Designing a minibinder against fungal Sm protein F

This site on fungal Sm protein F poses a mixed chemical problem: greasy side chains and a strand edge with hydrogen bonds to offer lie among charged loops. Covering such a surface means displacing water without leaving polar groups unpaired.

The target sequence is MSFAPLNPRPMLQDLVSRTVLVRLKWGEVEYKGTLVSVDSYMNLQLSGTEEYIADKPTGSLGQVLIRCNNVLWVRGADEGKDADAAMTG

The starting 63-residue minibinder is MPYPMSVEEVIEYLGIKAERARRRARRDLEIARKVPGALVPLRNEDGISWVYVTEDGRFIVLN

The predicted pose of the binder on its target:
Amino acid sequence: MSFAPLNPRPMLQDLVSRTVLVRLKWGEVEYKGTLVSVDSYMNLQLSGTEEYIADKPTGSLGQVLIRCNNVLWVRGADEGKDADAAMTG
Amino acid sequence: MPYPMSVEEVIEYLGIKAERARRRARRDLEIARKVPGALVPLRNEDGISWVYVTEDGRFIVLN
Repeated sequence: MSFAPLNPRPMLQDLVSRTVLVRLKWGEVEYKGTLVSVDSYMNLQLSGTEEYIADKPTGSLGQVLIRCNNVLWVRGADEGKDADAAMTG
Repeated sequence: MPYPMSVEEVIEYLGIKAERARRRARRDLEIARKVPGALVPLRNEDGISWVYVTEDGRFIVLN
């Protein structure tokens, strides 16, 4: 076994302080919020968190800790933000 | 450099054997492949592995 392991922590760290969208493995639940930190177990801490179920906002949760094993995917949610500055739509 | 994999290739590469686990991983990866740039945690026998979703809907295993 001789290969250079890639560590996902640096890729997750690139998302810290950015708005992210996190999809859970069930319930059609998504959280959108600022990624505050990633702990040593790869759990995600979000702030300013909005909950969406089936694409409908269901509430603000403030600070949320999302256990890694519940995460289906996580990505940056900055796309389109700058595009809204100059146009309606 | 890691090489992009299909859903089936990721499942085989990570050694996911139990039928329920394979079905769950396939479902999760099929959903995630539509989200380029996303990071996907997958549980295998060695713990949790992360994959990155490429722009063409394939995956790069980060471990």

All structures and outcomes here are computed, with nothing measured at the bench. Residues belong to the binder unless marked as the target's. Each round edits the working design, the best so far, and its edits are dropped unless said to be kept.

Round 1. R27 hydrogen-bonds to the backbone of target K25, Y52 rests against target M11, and N63 grazes target P5, L6 and P8. What does R27I+Y52F+N63G do?

Result: Predicted binding is about unchanged. I27 and G63 make no lasting contact, while F52 still meets target M11, suggesting the tyrosine hydroxyl is dispensable.

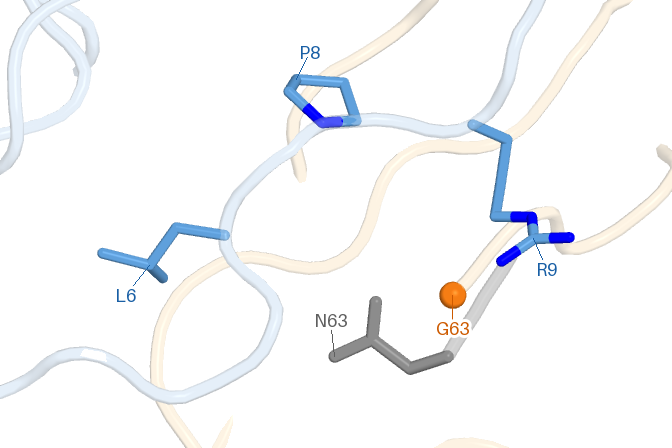
N63G near target L6, P8 and R9, with the old side chain gray, the new residue orange and target residues blue. These views use one predicted model apiece and draw its polar contacts as dashes; the description keeps to bonds found in a majority of the models.

Round 2. V35 touches target W73, Y52 target M11, and L62 both target P8 and M11. How does V35L+Y52M+L62V fare?

Result: Predicted affinity falls sharply. L35 keeps its partner, but M52 only brushes target M11 and V62 misses target P8. Staying hydrophobic is apparently not enough without the same shape and reach.

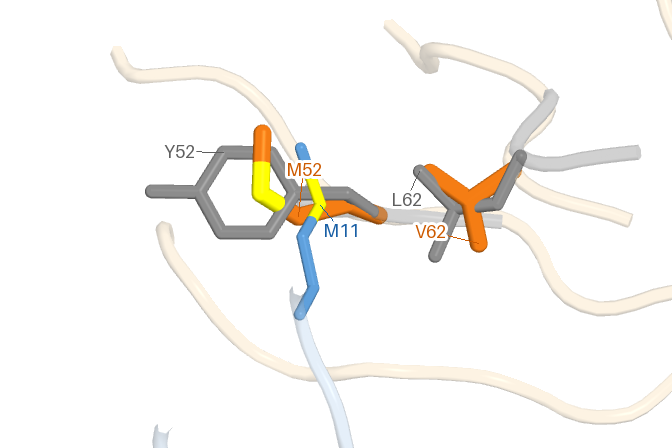
L62V and Y52M beside target M11, with the old binder overlaid on the new pose.

Round 3. A32, in the second helix, faces target W73, and the loop residue L62 spans target P8 and M11. What follows from A32E+L62Q?

Result: A large predicted loss. The binder shifts, E32 meets target L72 and W73, and Q62 retains only target M11. Polar groups on these greasy surfaces probably pay for shedding water.

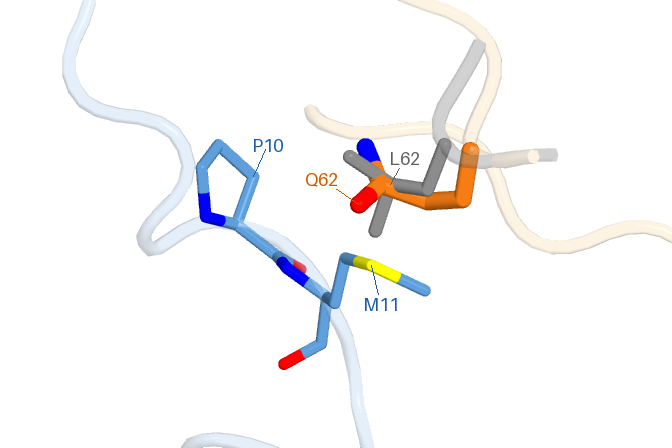
L62Q near target P10 and M11, with the old binder overlaid on the new pose.

Round 4. A32 and the first strand's A38 both touch target W73, while L62 covers target P8 and M11. What about A32L+A38L+L62N?

Result: The variant ranks lower. L32 adds target L72, L38 adds target R75, and N62 trades target M11 for target N7. I31 and V35 lose their contacts, so the new leucines may displace their neighbours.

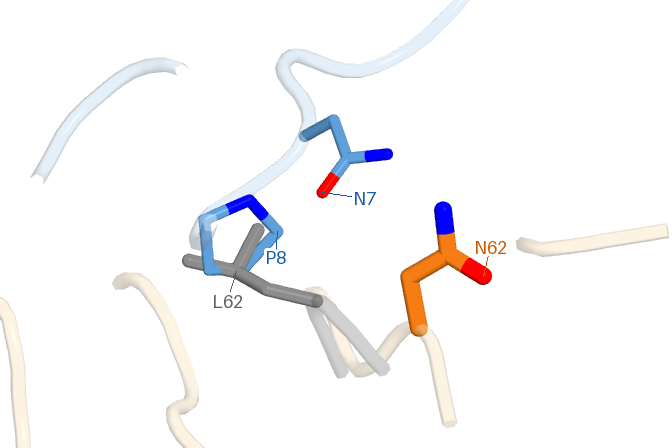
L62N near target N7 and P8, with the old binder overlaid on the new pose.

Round 5. With R27 bonded to the backbone of target K25 and A32 against target W73, how does the helix take R27Y+A32L?

Result: The pair is predicted to impair binding severely. Y27 finds no stable partner. L32 reaches target L72 and W73, but I31 again leaves target L72, which suggests crowding.

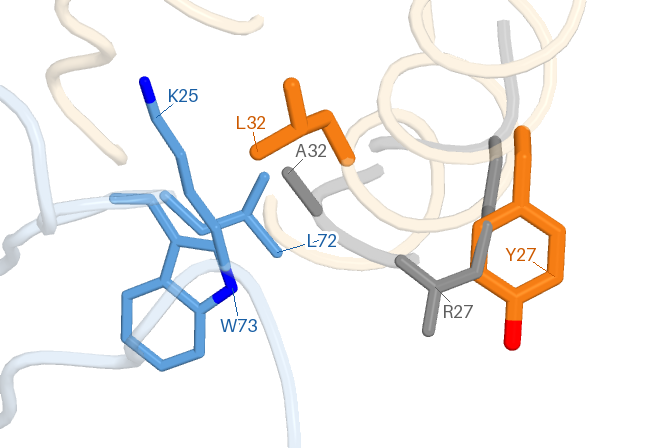
A32L and R27Y with target K25, L72 and W73.

Round 6. A32 and V35 contact target W73, while L39 touches target M11 and pairs its backbone with target V74. What comes of A32Y+V35K+L39A?

Result: This design ranks far lower. It cannot be placed reliably on the target, so contacts cannot explain the loss.

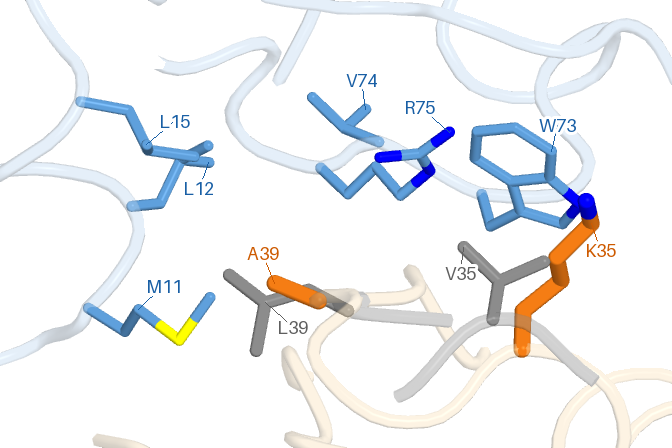
L39A and V35K with target M11, L12, W73 and V74.

Round 7. D28, in the second helix, skims target K25 and L72, and R43, in the first strand, skims target N69. Where does D28E+R43E lead?

Result: Predicted affinity rises, and both edits enter the working design. E28 lies against target K25, while E43 has no regular contact. The longer acid may reach the positive lysine more easily, though neither edit is tested alone.

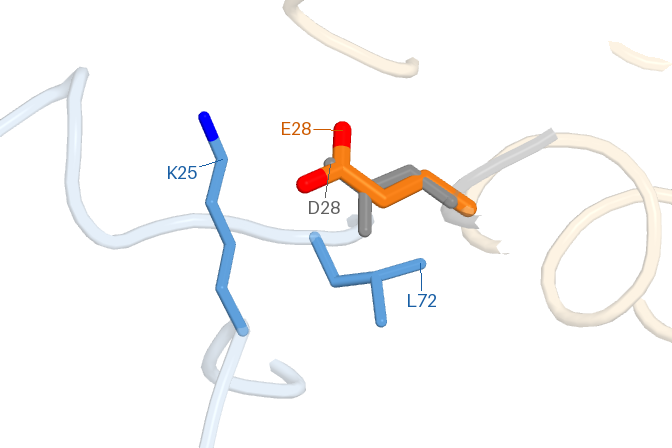
D28E beside target K25 and L72.

Round 8. E28 meets target K25, the first strand's P41 meets target C68 and V71, and L62 now covers target L6, P8 and M11. What does E28F+P41S+L62Q bring?

Result: The predicted loss is large. F28 adds target W26 and L72, S41 gives up target C68 but bonds to the backbone of target L72, and Q62 holds only target L6. The lost hydrophobic cover may outweigh the additions.

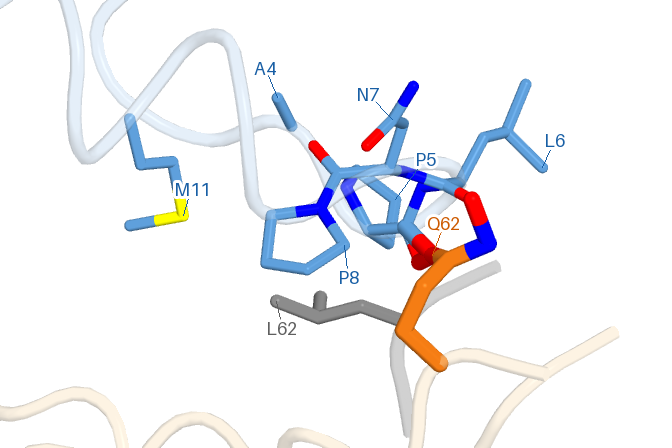
L62Q near target L6, P8 and M11.

Round 9. L39 lies against target M11 and L12, and the second strand's Y52 against target M11. How does L39S+Y52I compare?

Result: It is predicted to impair binding. S39 preserves the backbone bond to target V74 but loses target L12, and I52 disengages. Strand pairing probably needs side-chain packing to support it.

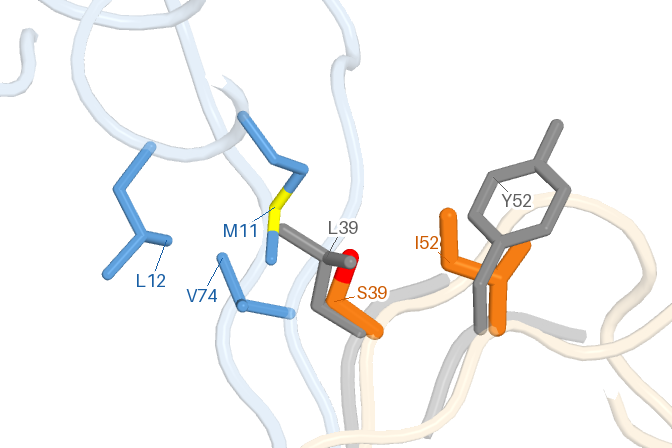
L39S and Y52I with target M11, L12 and V74.

Round 10. The helical I31 contacts target L72, and Y52 contacts target M11. What happens with I31M+Y52S?

Result: Predicted affinity falls. Both new residues keep those partners, but W50 loses target P8, and P2 and L62 lose target L6, so the cost may be indirect.

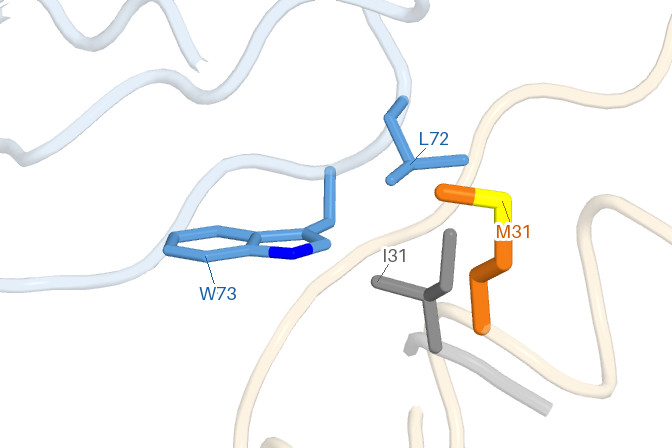
I31M beside target L72 and W73.

Round 11. E28 touches target K25, I31 target L72, and L62 target L6, P8 and M11. Where does E28A+I31M+L62V rank?

Result: Far lower. M31 holds its contact, but A28 leaves target K25, V62 keeps only target M11, and N63 loses a backbone bond to target L6. The shortened side chains likely lack reach.

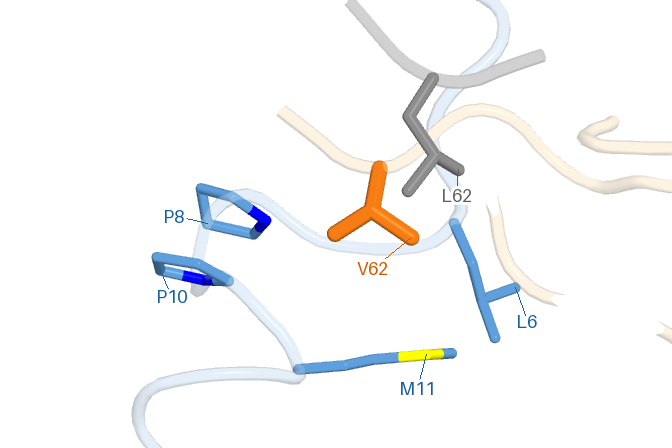
L62V near target L6, P8 and M11.

Round 12. On the second strand, W50 sits among target P8, L12, M42 and C68, and Y52 adjoins target M11. What is the effect of W50H+Y52S?

Result: Predicted affinity falls steeply. H50 retains just target P8 and M42, and S52 scarcely reaches target M11. Smaller, more polar side chains presumably leave this greasy patch underfilled.

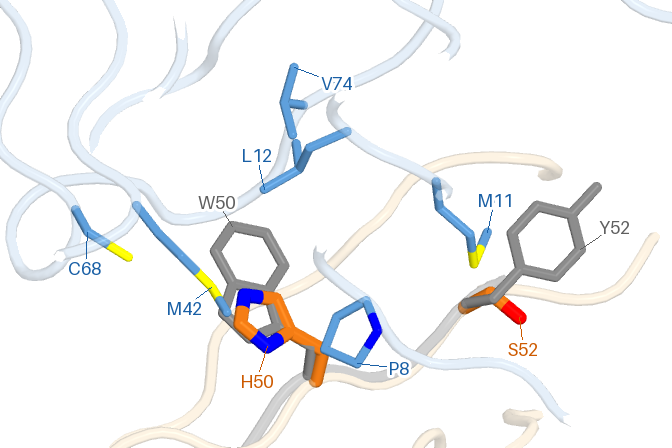
W50H and Y52S with target P8, M11, L12, M42 and C68.

Round 13. P41 rests on target C68 and V71, and N63 shares a backbone hydrogen bond with target L6. What does P41I+N63D change?

Result: A predicted loss. I41 keeps proline's partners and adds hydrogen bonds to target K25 and L72 through backbone atoms. However, D63 loses its bond and L62 leaves target M11, so a loosened tail may be responsible.

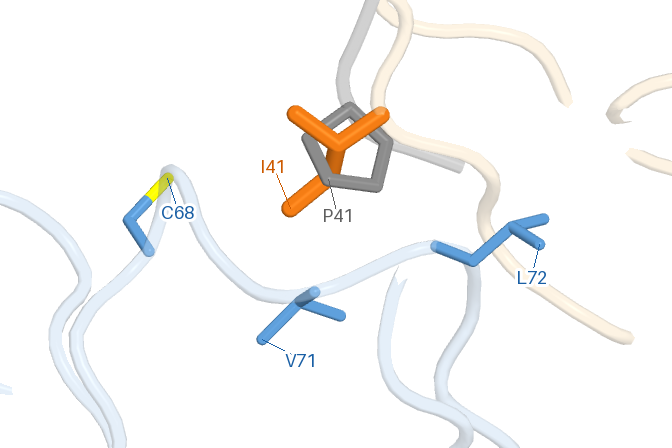
P41I beside target C68, V71 and L72.

Round 14. M1 grazes target F3, the loop residue V35 contacts target W73 and R75, and N63 bonds to target L6. How does M1I+V35Y+N63D do?

Result: It ranks lower. I1 has no settled contact, Y35 keeps valine's partners, and D63 again lacks the backbone bond. N63D is thus a suspect, though never isolated.

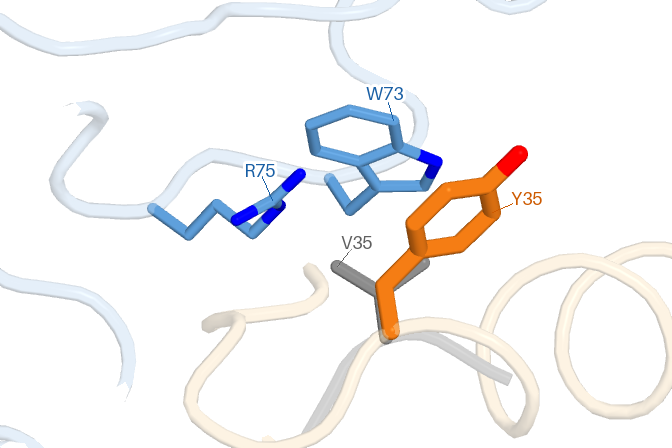
V35Y beside target W73 and R75.

Round 15. E28 lies against target K25, and A32 lightly touches target L72 and W73. What would E28L+A32L do?

Result: It brings a heavy predicted loss. L28 leaves target K25, which forms a salt bridge with E43. L32 meets target W73, and I31 loses target L72, as in every A32L variant, again pointing to crowding.

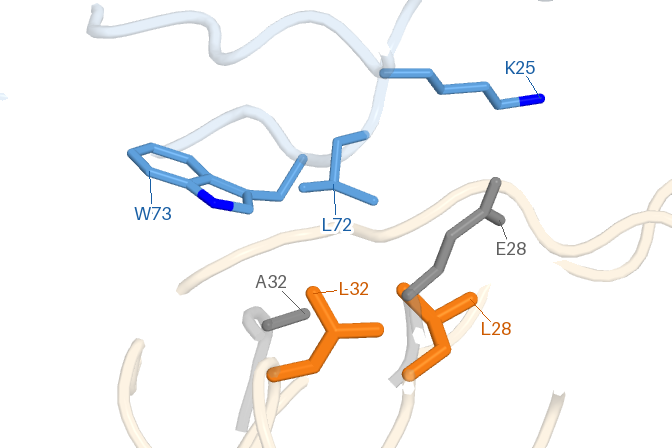
A32L and E28L with target K25, L72 and W73.

Round 16. A32 brushes target L72 and W73, and the first strand's G37 brushes target R75. What is the outcome of A32W+G37E?

Result: The edits are predicted to impair binding greatly. No dependable bound arrangement emerges, as with A32Y. A large ring may not fit here, but there are no contacts to confirm it.

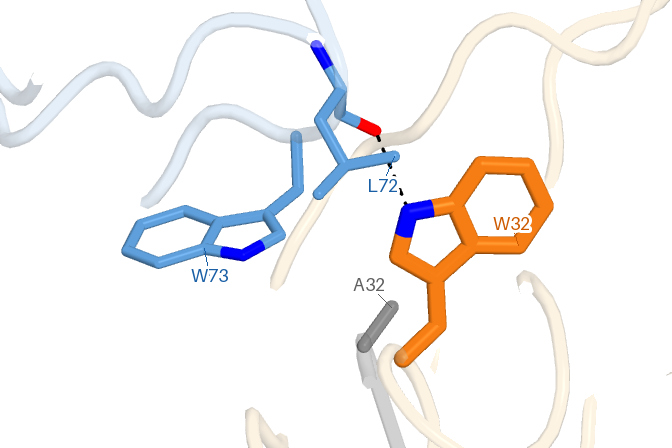
A32W with target L72 and W73.

Round 17. M1 skims target F3, while the helical R24 and the loop residue E55 have no consistent partners. What does M1P+R24E+E55K yield?

Result: A predicted gain, and all three edits are kept. P1 and E24 make no lasting contact, K55 meets target D84, and R27 regains its starting hydrogen bond to the backbone of target K25. Attraction between lysine and aspartate is a plausible cause, but the credit cannot be divided.

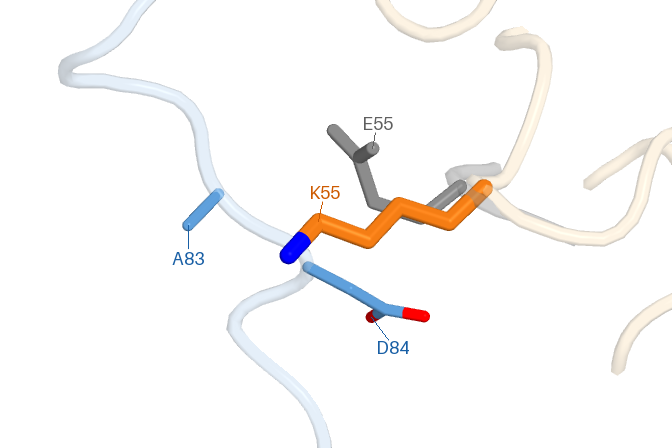
E55K near target A83 and D84.

The best design overall carries M1P+R24E+D28E+R43E+E55K and ranks far higher than the start in predicted binding. Its sequence is PPYPMSVEEVIEYLGIKAERARREARRELEIARKVPGALVPLENEDGISWVYVTKDGRFIVLN

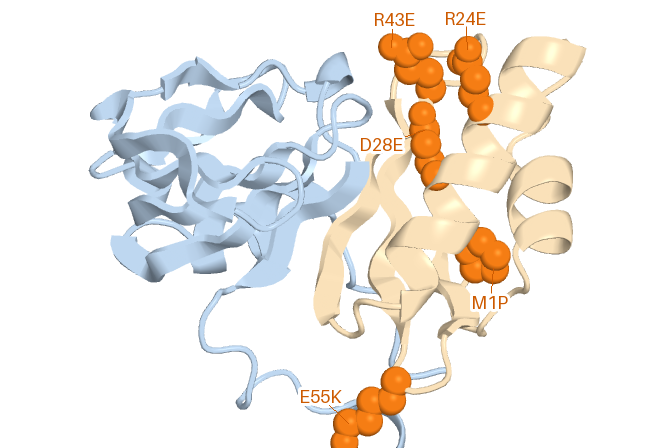
The final complex, with the target pale blue, the binder pale orange and side chains that differ from the start as orange spheres.

The predictions favor a hydrophobic core held beside a backbone bond from L39 to target V74. W50 provides a large ring for target P8, L12, M42 and C68. L39, L62 and an aromatic residue at 52 cover target M11, with L62 also reaching target L6 and P8. P41 and I48 meet target C68, I31 meets target L72, and the compact V35 and A38 meet target W73.

At the rim, they favor complementary charges, E28 by target K25 and K55 by target D84, along with hydrogen bonds from R27 and N63 to the target backbone. Because edits always come in groups, each warning is an inference, but the predictions argue against enlarging A32, making L62 shorter or polar, shrinking L39 or W50, removing the ring at 52, and placing aspartate at 63.